# Side-chain replacements in a minibinder against TrkA

The target was the Trk system potassium uptake protein TrkA from a Chloroflexota bacterium.

Target sequence: MYVIVVGAGKIGFYLTRELLAASHEVALIERDAYVSANAAEEFGSILITSDGTEPTVLSDAGAERCDILISTTGQDATNLTACQVAKYSFNVPKTMAVVTDPDHVPLFRALGVDVTISTTELILSHVEEELTGGPFVHVLPLRGASSGIVSMRVPSGSPVVGQPVSRIKLPQGTLLTAVIHKNGELKPVVNDPELAADDAIVAITPPEKEDELWHALTGEAWR

Starting binder sequence: MSKKEKKRKEIKEFIEYLKEVYKDDPKQQHLIEFVDEVLKLAKNSLDDKINLRMLEVYFEEYLDGGDEKAKKAFKKLRKIKEE

This is the structural model for those sequences.
Amino acid sequence: MYVIVVGAGKIGFYLTRELLAASHEVALIERDAYVSANAAEEFGSILITSDGTEPTVLSDAGAERCDILISTTGQDATNLTACQVAKYSFNVPKTMAVVTDPDHVPLFRALGVDVTISTTELILSHVEEELTGGPFVHVLPLRGASSGIVSMRVPSGSPVVGQPVSRIKLPQGTLLTAVIHKNGELKPVVNDPELAADDAIVAITPPEKEDELWHALTGEAWR
Amino acid sequence: MSKKEKKRKEIKEFIEYLKEVYKDDPKQQHLIEFVDEVLKLAKNSLDDKINLRMLEVYFEEYLDGGDEKAKKAFKKLRKIKEE
Repeated sequence: MYVIVVGAGKIGFYLTRELLAASHEVALIERDAYVSANAAEEFGSILITSDGTEPTVLSDAGAERCDILISTTGQDATNLTACQVAKYSFNVPKTMAVVTDPDHVPLFRALGVDVTISTTELILSHVEEELTGGPFVHVLPLRGASSGIVSMRVPSGSPVVGQPVSRIKLPQGTLLTAVIHKNGELKPVVNDPELAADDAIVAITPPEKEDELWHALTGEAWR
Repeated sequence: MSKKEKKRKEIKEFIEYLKEVYKDDPKQQHLIEFVDEVLKLAKNSLDDKINLRMLEVYFEEYLDGGDEKAKKAFKKLRKIKEE
């Protein structure tokens, strides 16, 4: 694929390296002369030292034949503008942006940026898990819904150990999908597997039902 | 003055109007300043229709359609779009 990367800070630098290693064609755009000089030692001729929001710069980078534009600068306004120029001036079929301020995400999405990566939301979700000590790993939020895919390890003292999955009284709106044994073996819920200690339960559940799900799996309330 | 330069002036004045209307709302000030920054970058790079659409999306995503300040501001925006 042909990819235009806007921004040669840490994200854009390592993204470009990985894309090239995967045999993609890349043009890398960086406005800051000092940042660009550092990237030039590794990337050479694919690097363009210019403002990636300018249509002439994007044309020089090959935006007319670009499959994906990915904007990774530390400035949300630059990232949104570059994506908008790629979309409307060059008909780039897919645009992606890093978004540092989560309050900006609705604007990026409504304006048709195909993929938004909210670095702050990703960091906060991991930090929140560590601070609360909650039993669920939040694997995937479902777009536009209150529900998400979660995982939980069955504690060794749980009353559900040794019981088939069908014996668990689940909260409304919760779906168990799979049990994963500690050795990595997948046990689909449709086969009504017997639960073992340290099995991971994979479920779809609304956040407000997680305490009930925890109780159903442990016999205890989470604090 | 060209039609394009007149439209850009109207957009700039509208942003200043929004900053005044929401001067006591820190969250809206933060968002309006972001939209202002994007429009400054985009004014020579994107068509005025696309830039006006960004303002419409700001109203759709961040403002309560029942709020009188938002209703009045949106009417001003639609007049700029119609010109």

All structures and binding outcomes described here were computed, and none was measured in an experiment.

## Helices 2 and 3 and their connecting loop

The first candidate carried L31→M/L46→N. Binder L31, in helix 2, had rested against target D103, and L46, in the following loop, against target Q84 and V85. The pair was predicted to impair binding severely. Neither new residue held a steady contact, and binder E61 lost target P106. Polar asparagine probably covered V85 poorly, although the methionine may have shared the blame.

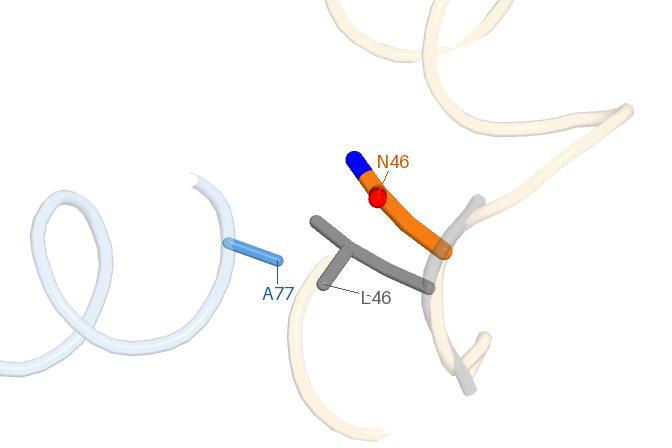
L46→N near target A77, with the old binder laid onto the new pose (old side chain gray, new one orange, target residues blue). In every panel, a dashed line is a polar contact in that particular model; the text follows the consensus of the predictions, so the two can differ.

I50→F/Y62→H altered helix 3 of the starting design. I50 had lain against target Y88, while Y62 had packed on target P106 and L107 and hydrogen-bonded to the backbone of D103 and L107. This candidate was a poorer predicted binder. F50 met Q84 instead of Y88, and binder M54 gained target L80. H62 kept the packing without the hydrogen bonds, perhaps because histidine lacks the reach of the tyrosine hydroxyl.

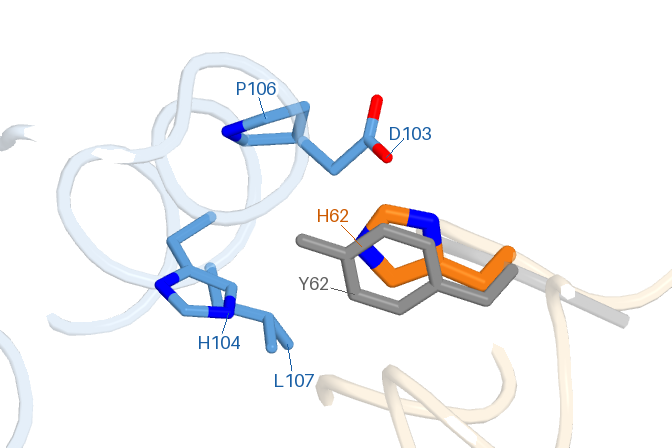
Y62→H with target D103, H104, P106 and L107.

Also in helix 3, V57→F/E61→M replaced a valine that touched target L107, A110 and L111 and a glutamate that touched P106 and A110. The change was expected to hurt. M61 kept the glutamate's partners, but F57 lost L107, suggesting that a large ring fitted less well than compact valine.

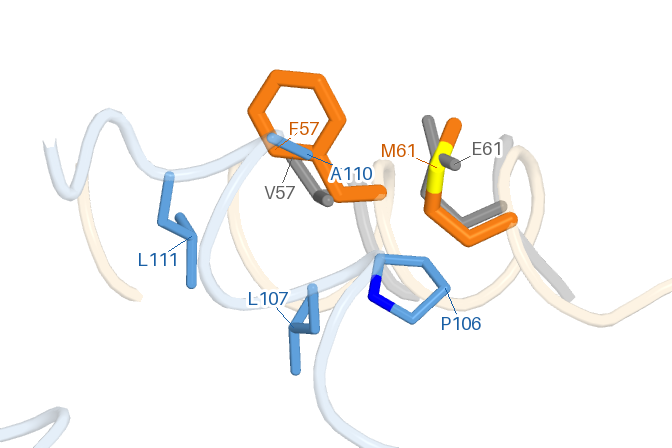
V57→F/E61→M with target P106, L107, A110 and L111.

F34→I/E61→W combined another replacement of that glutamate with one in helix 2, where F34 had nestled among target D76, A77, L80, H104, L107 and F108. By the model, this candidate was far less likely to bind. It could not be placed reliably on the target, so no contacts could be read. Isoleucine may have underfilled the ring's site, or tryptophan may have crowded P106 and A110.

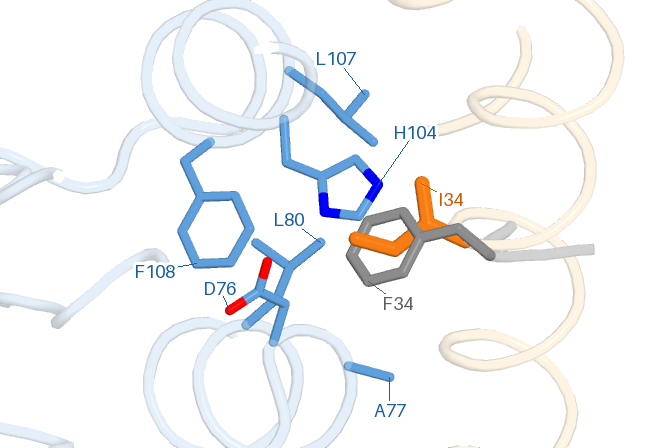
F34→I with target D76, A77, L80, H104, L107 and F108.

F34→K/L46→V put a charge at the same site and shortened the leucine that lay on target Q84 and V85. The combination was predicted to be very harmful. Again no trustworthy binding pose emerged. Burying lysine among largely nonpolar residues was a plausible cost, though its effect could not be separated from that of the valine. The starting sequence remained the best design so far.

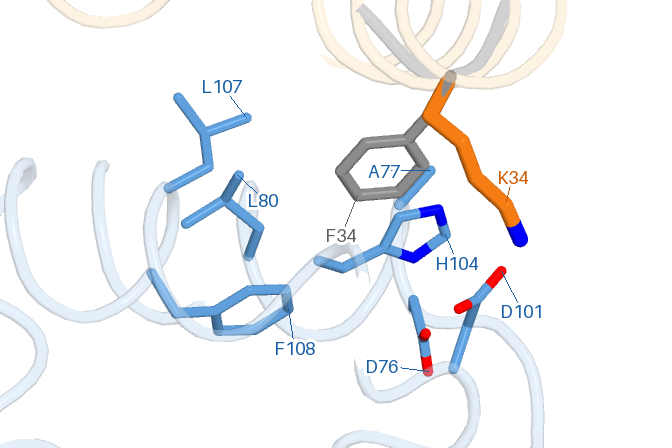
F34→K with target D76, A77, L80, D101, H104, L107 and F108, the variant laid onto the earlier design's pose.

## The surface around target T81, D101 and D103

In L41→T/R53→N, the helix 2 leucine had packed on target A77 and T81, whereas the helix 3 arginine had no steady partner. These replacements were predicted to improve binding, and both were carried forward. T41 stayed against T81, also meeting A77 in later models, and N53 only grazed target Y88 and L111. A smaller, partly polar residue may have suited the surface at T81, but the contacts did not show which replacement mattered.

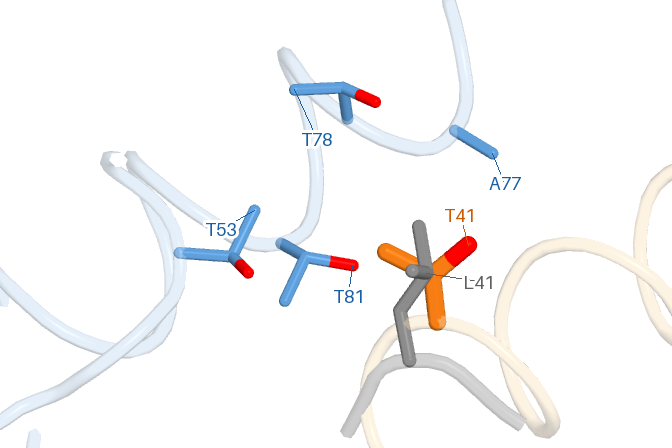
L41→T with target T53, A77, T78 and T81.

On this new background came A42→K/Y62→F. Binder A42 had only brushed target T81, and Y62 had supplied the hydrogen bonds to the target backbone. The candidate was a much poorer predicted binder. K42 packed on T81, while F62 retained P106 and L107 but formed no hydrogen bonds. Elsewhere, binder H30 gained target D103 and V57 lost L107. Together with the histidine variant, this suggested that the tyrosine hydroxyl mattered, although neither candidate changed position 62 alone.

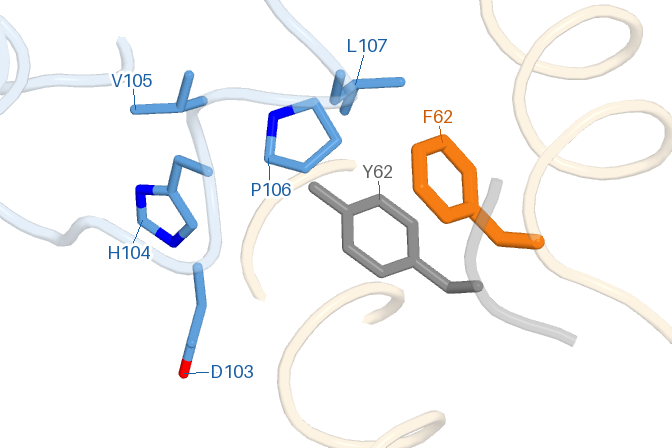
Y62→F with target D103, H104, V105, P106 and L107.

H30→K/F59→L replaced a helix 2 histidine that hydrogen-bonded to target D101 and a helix 3 phenylalanine with no steady target contact. The pair was expected to help, and this candidate became the best design so far. K30 formed a salt bridge with D101, L59 stayed clear of the target, and binder F34 lost L80 and F108. A full positive charge beside the aspartate was the likeliest benefit, though an indirect effect of L59 remained possible.

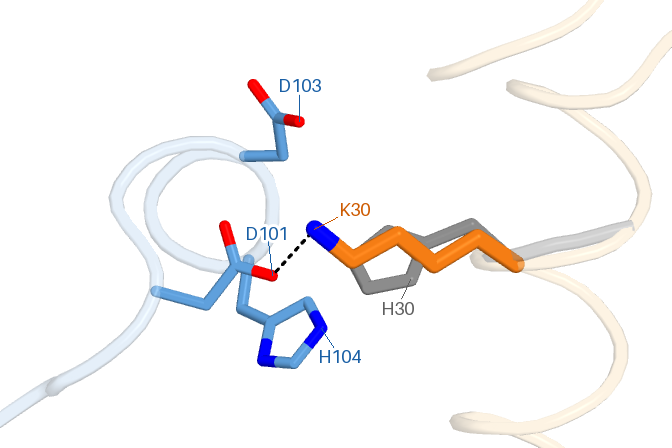
H30→K with target D101, D103 and H104.

## The connecting loop and the edge at target Y88

The next candidate carried S45→F/I50→M. In the binder's loop, S45 had hydrogen-bonded to the backbone of target T53 and touched P55, while I50 had rested on Y88. It was less likely to bind, by the model, than the best design so far. F45 spread across T53, E54 and P55, M50 kept Y88, and binder F34 regained L80 and F108. The added packing may not have made up for the lost serine hydrogen bond.

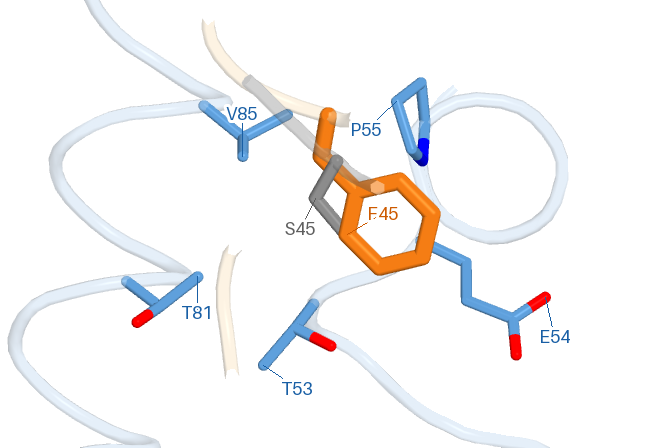
S45→F with target T53, E54, P55, T81 and V85.

I50→V/A70→Y trimmed the side chain on target Y88 and enlarged a helix 4 residue that had no steady target contact. The pair was predicted to be harmless, but offered no clear gain and was not kept. V50 still reached Y88 and Y70 found no partner, so the extra carbon of isoleucine appeared dispensable.

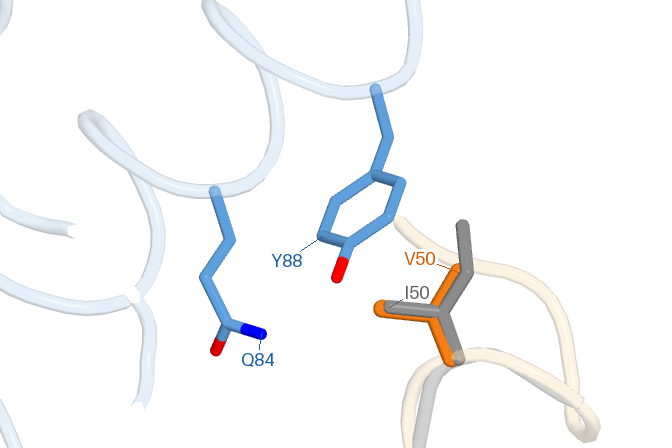
I50→V with target Q84 and Y88.

I50→V/M54→I repeated that trim beside Y88 and replaced the helix 3 methionine that lay on target L111. Predicted binding was essentially unchanged, and the best design so far stood. Both residues kept their partners, and binder F34 again picked up L80 and F108. These positions seemed to accept similar aliphatic side chains.

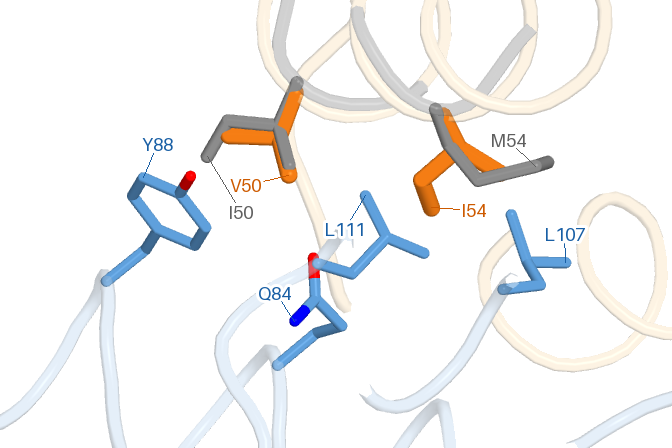
I50→V/M54→I with target Q84, Y88, L107 and L111.

## The helical faces opposite target A77, L107 and L111

F34→S/I50→V paired the valine at target Y88 with removal of the ring that, in the best design so far, touched D76, A77, H104 and L107. This was predicted to impair binding. S34 packed against and hydrogen-bonded to H104 but reached none of the others, while V50 kept Y88. Because the valine had been tolerated before, the loss of the ring was the probable cause.

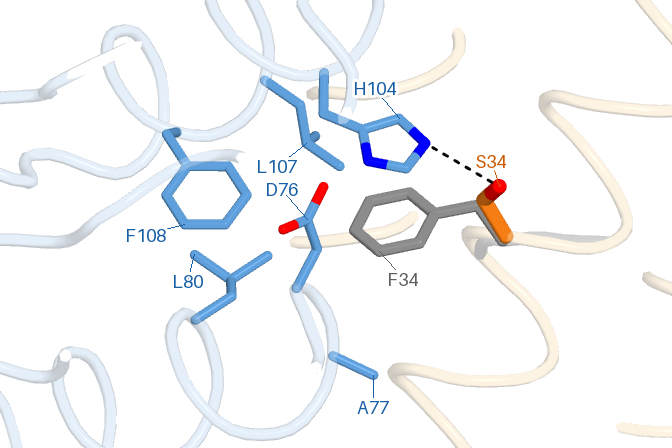
F34→S with target D76, A77, L80, H104, L107 and F108.

M54→I/G66→K changed the residue on target L111 and a binder loop glycine with no steady target contact. The replacements were expected to neither help nor hurt, and were not retained. I54 held L111, K66 engaged nothing, and binder F34 recovered L80 and F108. Isoleucine apparently covered the target leucine about as well as methionine had.

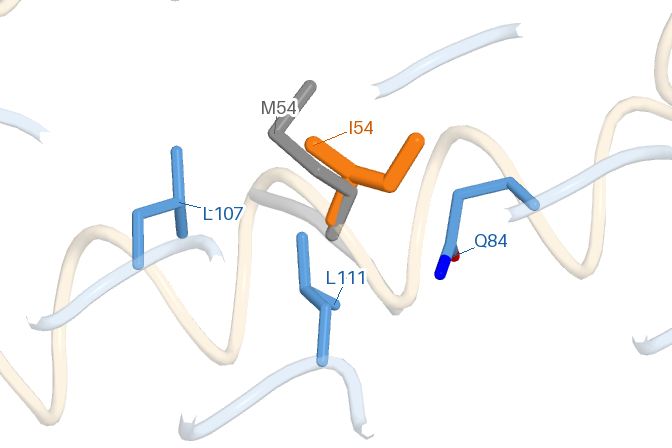
M54→I with target Q84, L107 and L111.

In V38→Q/L46→V, the helix 2 valine had packed on target A77 and L80, and the loop leucine on Q84 and V85. The result was a poorer predicted binder. Q38 kept L80 and hydrogen-bonded to T81 and Q84 but left A77, while V46 kept the leucine's partners. The new polar bonds may not have repaid the burial of an amide, or the shorter V46 may have packed more loosely.

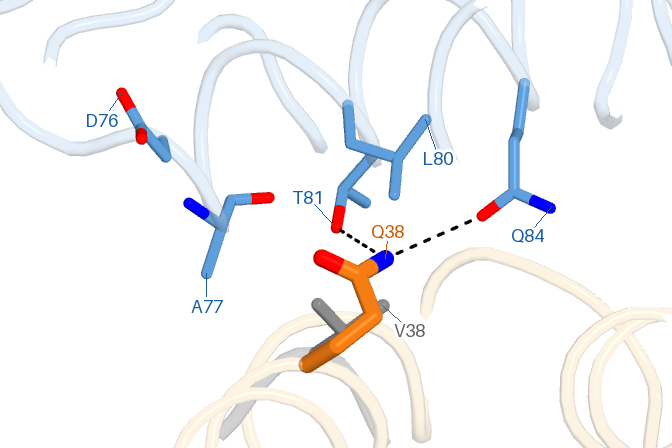
V38→Q with target D76, A77, L80, T81 and Q84.

F34→G/T41→Q removed the side chain lying among target D76, A77, H104 and L107 and lengthened the one on A77 and T81. Binding was much less likely, by the model. Q41 preserved both contacts, but G34 made only glancing contact with H104. Glycine probably left the site empty and may also have destabilized helix 2.

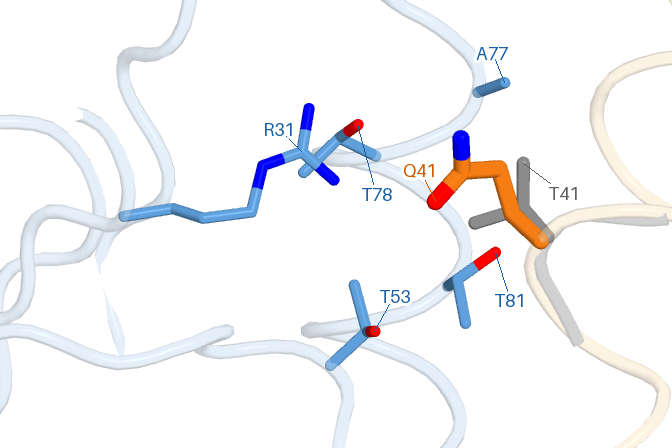
T41→Q with target R31, T53, A77, T78 and T81.

I50→V/Y58→N combined the shorter side chain on target Y88 with replacement of a helix 3 tyrosine that only grazed L107. The pair was expected to hurt greatly. V50 kept Y88 and N58 still skimmed L107, while binder K30 added a salt bridge to D103 and F34 regained L80 and F108. The contacts did not explain the result. Given the earlier tolerance of V50, Y58 may have been supporting the binder's own fold.

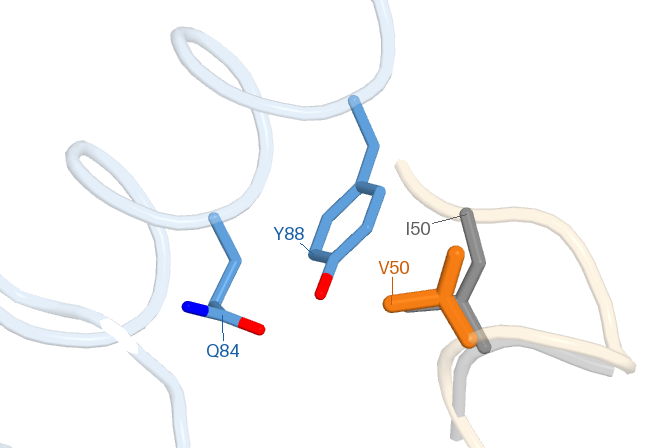
I50→V with target Q84 and Y88.

## The whole interface

The best design overall carried H30→K/L41→T/R53→N/F59→L. It was a better predicted binder than the start, and its interface was modelled with confidence.

Final binder sequence: MSKKEKKRKEIKEFIEYLKEVYKDDPKQQKLIEFVDEVLKTAKNSLDDKINLNMLEVYLEEYLDGGDEKAKKAFKKLRKIKEE

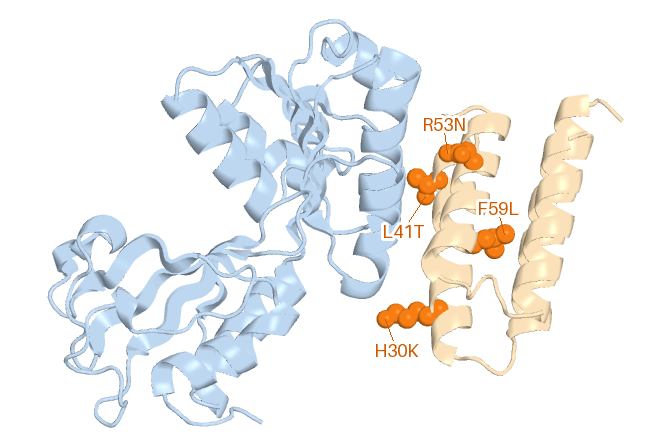
The final complex, with the target pale blue, the binder pale orange and side chains that differ from the start shown as orange spheres.

The predictions favored a nonpolar center with specific polar contacts around it, although every candidate changed a pair of residues and single-position preferences were therefore inferred. The center called for phenylalanine at binder position 34, between target A77, H104 and L107, with compact valines at 38 and 57 and leucine at 46 against target Q84 and V85. Positions 50 and 54 accepted modest aliphatic side chains against target Y88 and L111. Around these, the model favored lysine at 30 for target D101, threonine at 41 for T81, and serine at 45 and tyrosine at 62 for hydrogen bonds to the target backbone.

The predictions argued against shrinking or charging position 34, placing polar residues at 38 or 46, putting large rings at 45, 50 or 57, and removing the hydroxyl of Y62. They also favored keeping Y58, despite its slight contact with the target. Extra contacts alone did not signal a better predicted binder.